Q: The target is an ArnR1-like winged helix-turn-helix domain-containing protein from Candidatus Woesearchaeota.

Target sequence: MKLTLVQQLMLFSLGQYYEMLNQPLVETPLRLQTSKITFIELLLKAKILSKHERAIYKNLEDLEKKKLIAYENRMIRLTDLGLKELQRIRKEISQFNEIAIQFQRMEKPKRKLQTTLG

Starting minibinder: SSKKFSKKEMKFLKKFVKEILKIVKEGIKPHEKIVEKDLSDDLKEETLRFAKFFKALAEAFKEFAKKNGFDDLAKELEKAIKKLKKLIKKLQ

Backbone model:
């Protein structure tokens, strides 16, 4: 599934937000116990991903159309598909770090055209 | 809107920004070391995608930190953004 950078950041941020709430990502739906939808207000106030409120709602609408999130009583939850996609994003980030660490310890051959003319 | 967060919500949100900063800093450290080496084109592309993703994340949360008076966190996020900009320049 192809997500824009904005959509990936929204999904990743939602996952991190739920982790801070100690809500296991395998138990859905997640319940936010604030009086309002705190995550949406966090995105709007932080101007995450856009200075325009309409763009934030448009990208959230796209995530809902892709069935990655669902709204329930003004709360956002990850669907099963959304959790799978979030796990894919997290795995990619983890792989970036592991690859970088391995290259720190290894010779990383670069294909160089070496010409030796004596 | 103009809704103000409670003291409990502000404490939680500050902790959340701290976790984002930790994730960004932990990701930058190994990548700063590998870009000093000759990288394959595939590894360059992967590192560039990482740097762009984390720069956008750090920029968003820096603005949130500034607006909510988390000045030390905003300064740390700005330092991370500068490192990520440097990585992007090396990879382009």
């Amino acid at each position: 599934m192809k997500l824009t950078l904005v959509q990936q950041l929204m999904l990743f941020s939602l996952g991190q937000y739920y982790e801070m709430l100690n809500q296991p990502l395998v138990e859905t739906p997640l319940r936010l116990q604030t009086s309002k939808i705190t995550f949406i207000e966090l995105l709007l106030k932080a101007k995450i991903l856009s200075k325009h409120e309409r763009a934030i709602y448009k990208n959230l609408e796209d995530l809902e159309k892709k069935k990655l999130i669902a709204y329930e009583n003004r709360m956002i939850r990850l669907t099963d598909l959304g959790l799978k996609e979030l796990q894919r994003i997290r795995k990619e980030i983890s792989q970036f770090n592991e690859i970088a660490i391995q290259f720190q310890r290894m010779e990383k051959p670069k294909r160089k055209l070496q010409t030796t003319l004596g | 809107s103009s809704k103000k967060f409670s003291k409990k919500e502000m404490k939680f949100l500050k902790k959340f920004v701290k976790e984002i900063l930790k994730i960004v800093k932990e990701g930058i450290k190994p990548h700063e070391k590998i870009v000093e080496k000759d990288l394959s084109d595939d590894l360059k592309e992967e590192t560039l995608r990482f740097a762009k993703f984390f720069k956008a994340l750090a920029e968003a949360f820096k603005e949130f930190a500034k607006k909510n008076g988390f000045d030390d966190l905003a300064k740390e996020l700005e330092k991370a953004i500068k490192k990520l900009k440097k990585l992007i320049k090396k990879l382009q």

A: The structures are all models, and every effect on binding is computed rather than measured.

Q: What does Glu9Thr/Arg49His/Leu57Ser do to the binder?

A: It is predicted to diminish binding sharply, leaving no reliable model of the complex. In the starting design, Arg49 forms a salt bridge with target Glu92, Leu57 rests against target Leu9 and Phe12, and Glu9 only grazes the target. Putting polar serine on a hydrophobic patch is a plausible cost, though the mutations cannot be separated.

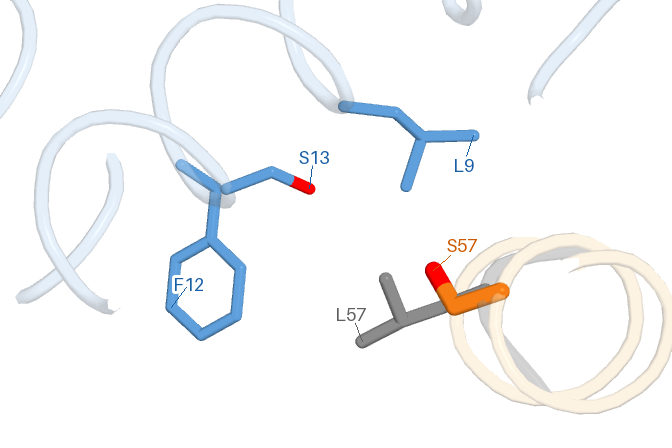
Leu57Ser, overlaid on the earlier pose near target Leu9, Phe12 and Ser13, with the old side chain gray, the new one orange and target residues blue. Dashes in these pictures mark polar contacts in a single prediction; the text follows the consensus of the predictions, so the two can differ.

Q: How about Phe16Tyr/Pro30Gln/Phe53Met?

A: This mutant is predicted to diminish binding greatly, and its placement is uncertain. It alters well-connected positions: Phe16 lies against target Gln16, Tyr17, Met20 and Leu42, Pro30 against target Ala100 and Ile101, and Phe53 against target Leu5, Gln8, Leu9, Phe12 and Ile93. Any of the replacements could spoil a close nonpolar fit.

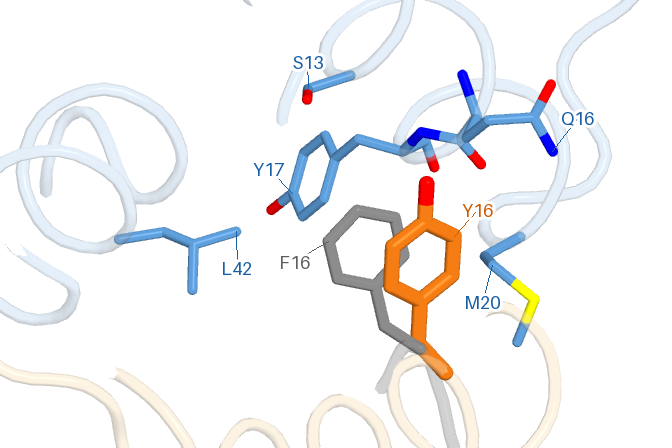
Phe16Tyr, overlaid on the earlier pose beside target Gln16, Tyr17, Met20 and Leu42.

Q: And Thr47Ser/Phe50His?

A: The pair is predicted to boost binding and becomes the baseline. Phe50 leans on target Phe96, whereas His50 meets target Glu92 and Ile93, perhaps because a polar ring suits a spot where charged and hydrophobic surfaces adjoin. Ser47 brushes target Phe96, where threonine has no steady contact. Binder Pro30 and Ile34 also reach that ring, while Ile34 leaves target Ala100 and Phe103. Neither mutation can take sole credit.

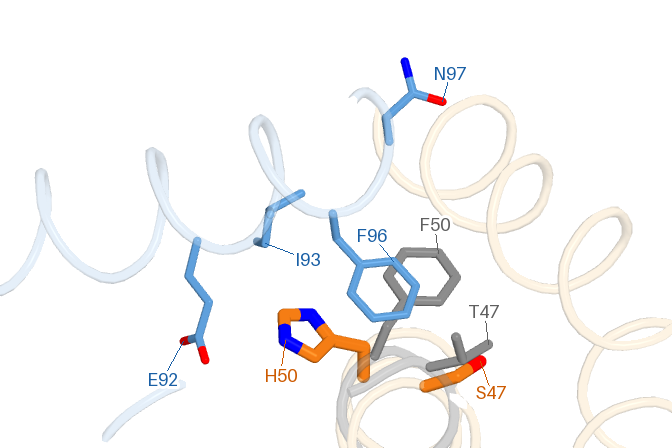
Thr47Ser/Phe50His with target Glu92, Ile93, Phe96 and Asn97.

Q: What happens with Lys3His/Phe61Ile?

A: The mutations are predicted to diminish binding severely, with no dependable bound arrangement. Lys3, in the binder's opening loop, only skims target Ile37, Glu41 and Lys45, while Phe61 in helix 2 sits against target Leu42. A shorter, branched isoleucine may fill that space poorly, but the lost lysine could matter too.

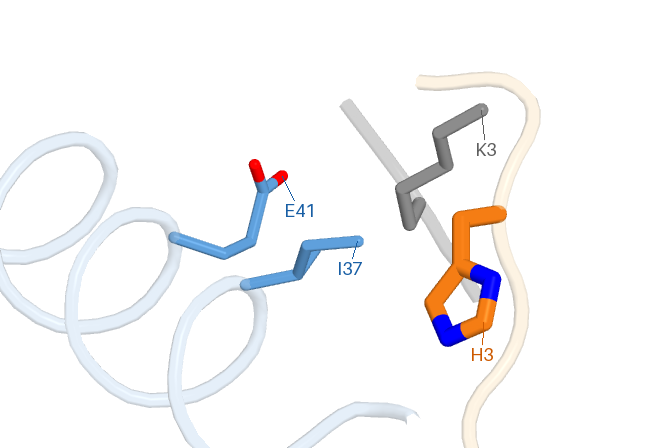
Lys3His, overlaid on the earlier pose near target Ile37 and Glu41.

Q: What about Lys33Ile?

A: It is predicted to boost binding, so it joins the baseline. Lys33, in helix 1, has no lasting contact, but isoleucine settles against target Ala100 and Phe103. A hydrophobic side chain probably covers this nonpolar stretch of helix better than a flexible, charged one. The gain comes even though binder Lys37 loses contact with target Glu107.

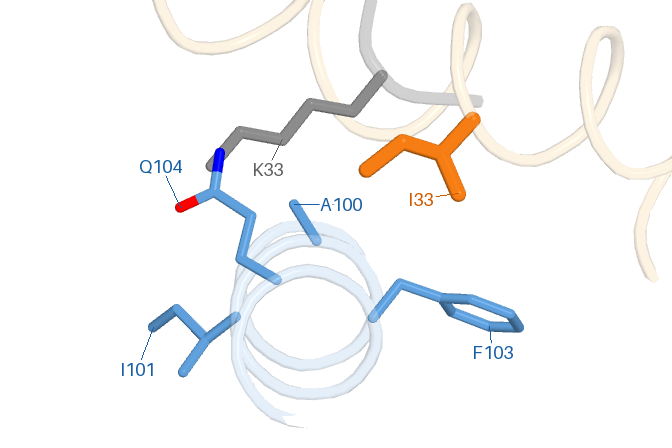
Lys33Ile beside target Ala100, Ile101, Phe103 and Gln104.

Q: How does Phe61His fare?

A: It is predicted to diminish binding and is dropped. In this baseline, Phe61 lightly touches target Ser13 and Leu42, and histidine keeps only the touch on Ser13. So small a change explains little, although a smaller, polar ring may be a poorer neighbor for leucine or for the binder's own core.

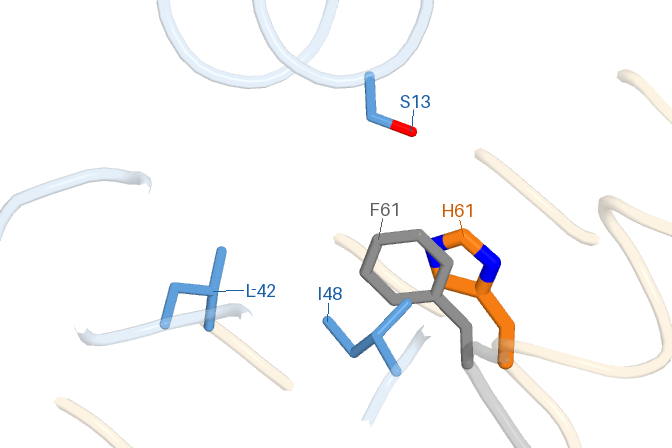
Phe61His near target Ser13, Leu42 and Ile48.

Q: What comes of Phe16Tyr/Phe53Arg/Leu57Tyr?

A: Together they are predicted to diminish binding drastically, and the binder has no trustworthy placement. Phe16 loses its purely nonpolar ring beside target Tyr17, Met20 and Leu42. Phe53 and Leu57, which share target Leu9 and Phe12, give way to a charge and a bulky ring. Burying the charge or crowding that patch could each be costly.

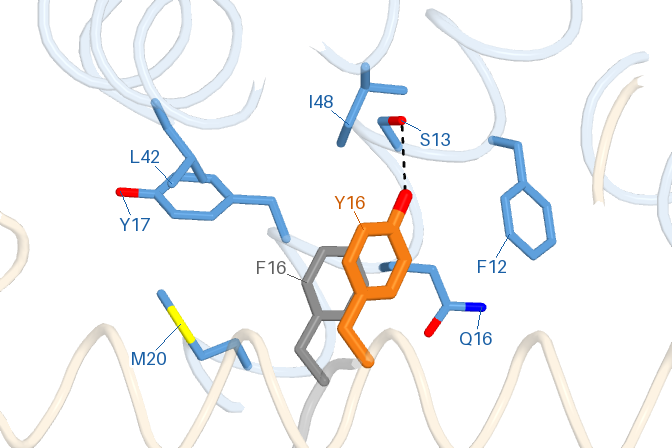
Phe16Tyr with target residues including Gln16, Tyr17, Met20 and Leu42.

Q: And Phe16Trp?

A: Tryptophan is predicted to diminish binding, so phenylalanine stays. The larger ring keeps target Tyr17, Met20 and Leu42 but trades target Gln16 for Ser13, and binder Phe5 picks up target Ile37. Since the site remains occupied, the likely problem is shape, with phenylalanine fitting more comfortably.

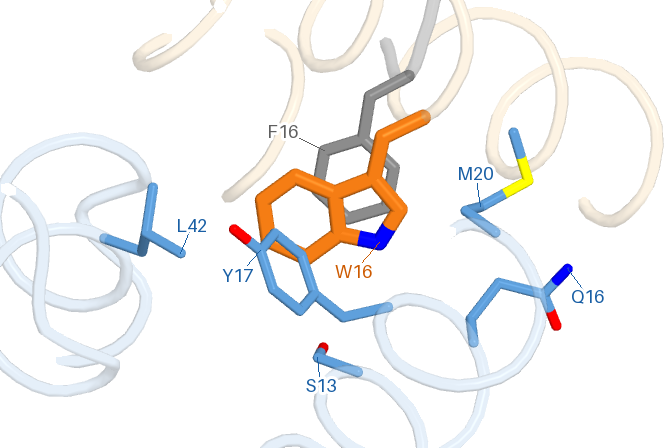
Phe16Trp among target Ser13, Gln16, Tyr17, Met20 and Leu42.

Q: What does Glu9Arg/Phe12Val/Arg49Lys do?

A: It is predicted to leave binding about the same, and the baseline stands. Arg9 hydrogen-bonds to target Thr38, which glutamate only grazes. Binder Phe12 covers target Tyr17, Met20 and Leu21, while valine reaches only Met20. Neither residue at position 49 holds a steady contact here. A gain and a loss may cancel, or both may be minor.

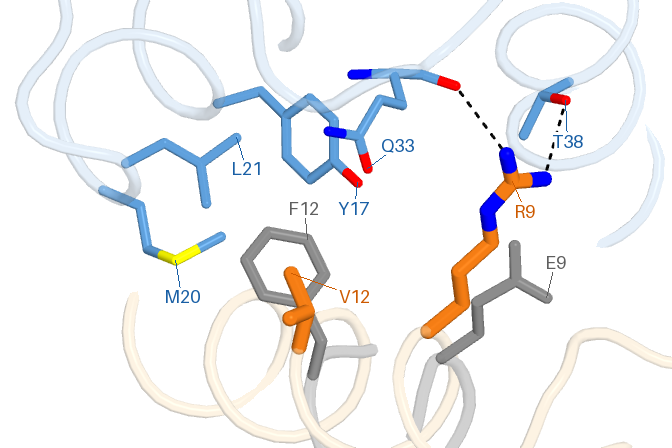
Glu9Arg/Phe12Val near target Tyr17, Met20, Leu21 and Thr38.

Q: How about Ile23Lys/Phe53Leu?

A: This pair is predicted to diminish binding heavily, with no convincing complex. Ile23 normally lies against target Phe12 and Gln16, and Phe53 spans target Leu5, Gln8, Leu9 and Phe12. A charge on one side of target Phe12 and a smaller side chain on the other might both weaken the fit around that ring.

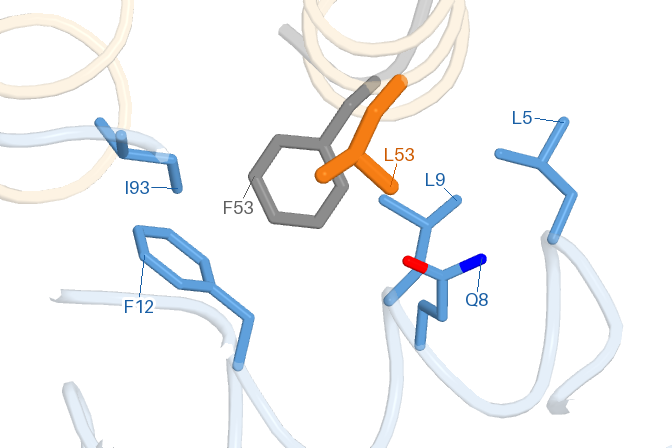
Phe53Leu with target Leu5, Gln8, Leu9, Phe12 and Ile93.

Q: What about Phe12Leu in the binder?

A: Predicted binding is essentially unchanged, and the mutation is not kept. Leucine gives up target Tyr17 but retains Met20 and Leu21. Along with the valine mutant, this suggests that binder position 12 does not need an aromatic ring.

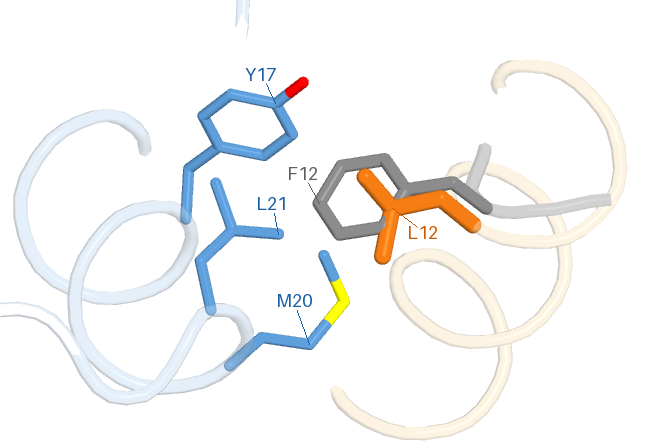
Phe12Leu against target Tyr17, Met20 and Leu21.

Q: And Phe12Ile/Ile33Phe/Glu46Ile?

A: The combination is predicted to diminish binding by a wide margin. Ile12 keeps target Tyr17 but loses Met20, which both tolerated replacements retain, as well as Leu21. Phe33 holds target Phe103 while shifting from Ala100 to Gln104, and Ile46 touches target Phe96 just as glutamate does. Losing Met20 or crowding position 33 could contribute, but neither is isolated.

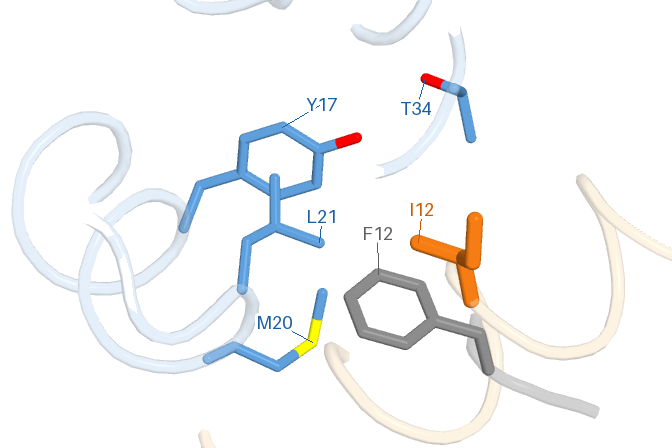
Phe12Ile near target Tyr17, Met20, Leu21 and Thr34.

Q: What is the effect of Lys67Arg?

A: It is predicted to make little difference to binding, so lysine remains. Lys67, in helix 2, sits close to target Lys47, pairing two positive charges. Arginine adds some contact with that residue but presumably preserves the repulsion.

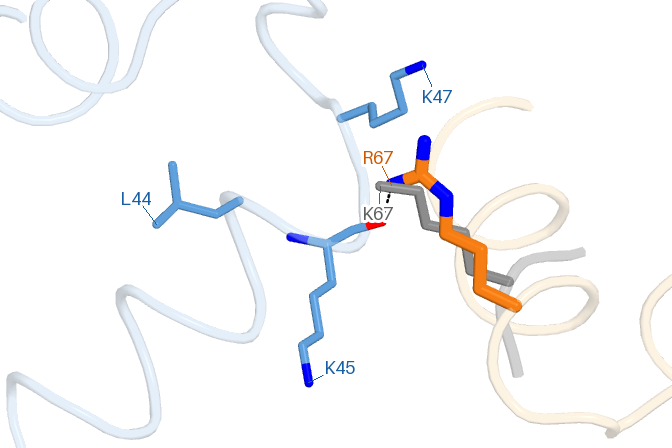
Lys67Arg near target Leu44, Lys45 and Lys47.

Q: How does Leu57Ile turn out?

A: It is predicted to diminish binding steeply and is discarded. The contacts do not explain this: isoleucine still meets target Leu9 and Phe12, and binder Lys37 even regains target Glu107. Isoleucine branches closer to the backbone, which may suit the helix or this snug site less well.

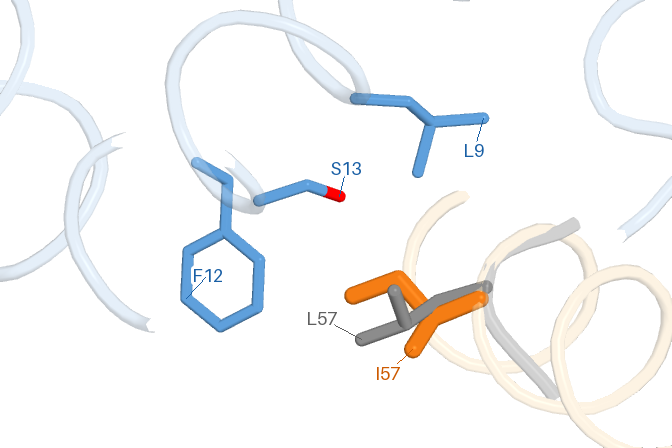
Leu57Ile beside target Leu9, Phe12 and Ser13.

Q: What about Leu39Ser/His50Asn/Glu63Trp?

A: The mutant is predicted to diminish binding, leaving the baseline in place. Leu39, in the loop between the helices, rests on target Phe103, which serine hardly reaches. In this baseline His50 meets target Glu92, Ile93 and Phe96, and asparagine keeps only Phe96. Trp63 spreads over target Lys45, Ala46 and Lys47, far more than glutamate does, but apparently cannot offset the losses.

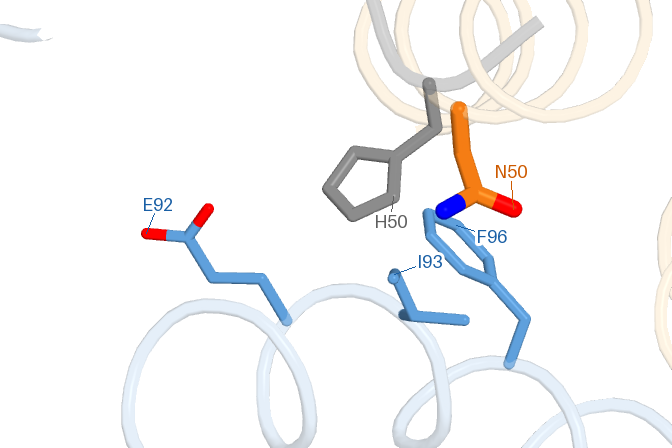
His50Asn with target Glu92, Ile93 and Phe96.

Q: And Ser2Val/Ile20Met/Ile34Leu?

A: These are predicted to boost binding, and all three enter the baseline. Ser2 only skims target Glu41, whereas valine lies against target Lys45. Binder Met20 extends isoleucine's contact with target Gln16 to Phe12 and Ser13. Leu34 keeps target Phe96 and adds Ala100 and Phe103. Binder Lys37 also recovers target Glu107, while Pro30 leaves target Ala100. Fuller nonpolar coverage is a likely reason, though the individual shares are unknown.

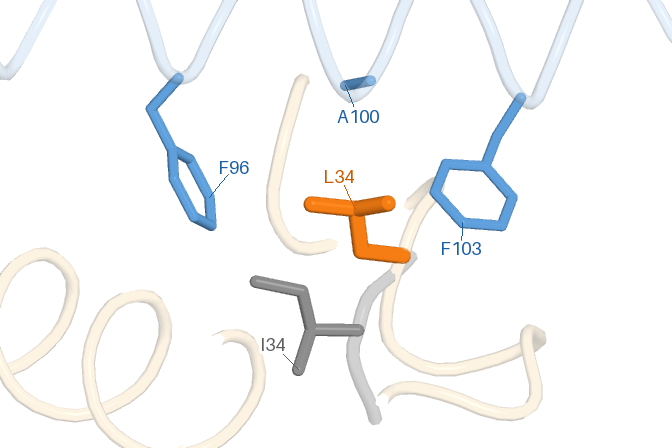
Ile34Leu against target Phe96, Ala100 and Phe103.

Q: What does Phe5Tyr/Lys37His do?

A: Binding is predicted to hold roughly steady, and the pair is not adopted. Phe5 leans on target Lys45, while tyrosine hydrogen-bonds to target Glu41 and Lys45. His37 keeps target Phe103 but loses lysine's salt bridge to target Glu107. These polar changes may balance out, amid several smaller shifts along the helices.

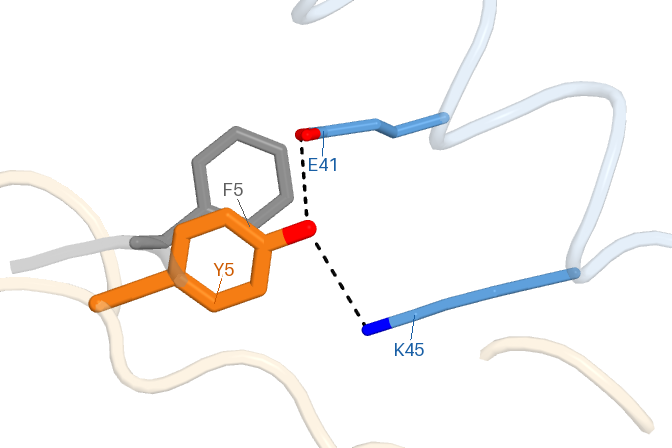
Phe5Tyr near target Glu41 and Lys45, with the old binder overlaid on the new pose.

Q: How about Lys4Asp?

A: It is predicted to have no appreciable effect on binding and is left out. Lys4 brushes target Lys45, and aspartate brushes target Lys36 instead. Elsewhere, binder Leu13 gains target Ile37 and binder Lys37 loses target Glu107. This loop position is probably too peripheral for its charge to matter much.

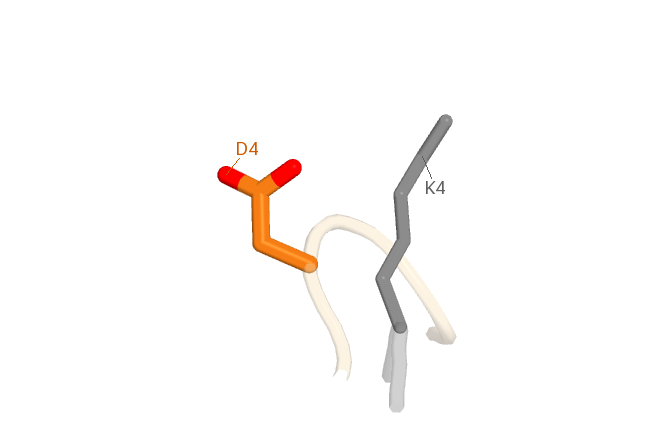
Lys4Asp, with the old binder overlaid on the new pose and no target residue close enough to draw.

Q: Which design is best overall?

A: The one carrying Ser2Val/Ile20Met/Lys33Ile/Ile34Leu/Thr47Ser/Phe50His. That set is predicted to boost binding greatly over the start, and its interface is modelled with confidence.

Final sequence: SVKKFSKKEMKFLKKFVKEMLKIVKEGIKPHEILVEKDLSDDLKEESLRHAKFFKALAEAFKEFAKKNGFDDLAKELEKAIKKLKKLIKKLQ

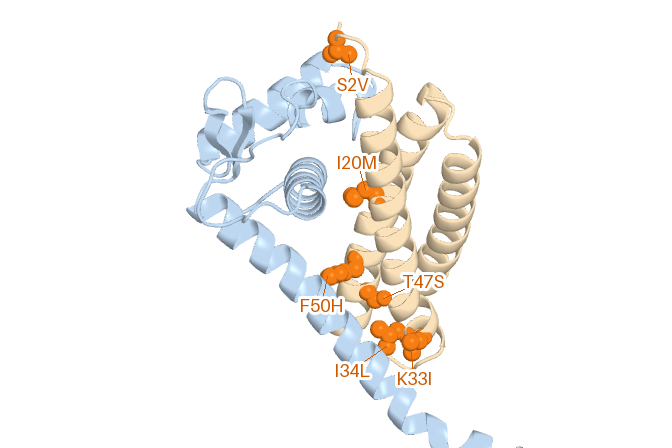
The whole final complex, with the target pale blue, the binder pale orange and side chains that differ from the start as orange spheres.

Q: What does this target want from a binder?

A: The predictions favor closely fitted hydrophobic side chains across both binder helices. Around target Leu9 and Phe12, they favor Phe53 and Leu57, with binder Met20 and Ile23 alongside. Leu57 has the clearest evidence, since even isoleucine fares badly, while Phe53 is replaced only in combinations. Against target Tyr17, Met20 and Leu42, position 16 prefers phenylalanine to tryptophan, and position 61, near target Leu42 and Ile48, prefers it to histidine.

The target's Phe96, Ala100 and Phe103 favor aliphatic cover from Ile33, probably helped by Leu34 and Leu39. His50, paired with Ser47, suits the partly polar edge at target Glu92 and Ile93. There is more freedom at binder positions 4, 12 and 67, and added hydrogen bonds at positions 5 and 9 bring no net predicted gain in the mutants that carry them.

The things to avoid are polar or charged groups on the hydrophobic patches, and changes of size or branching at positions 16 and 57, where a side chain can keep nearly the same neighbors and still be predicted to diminish binding.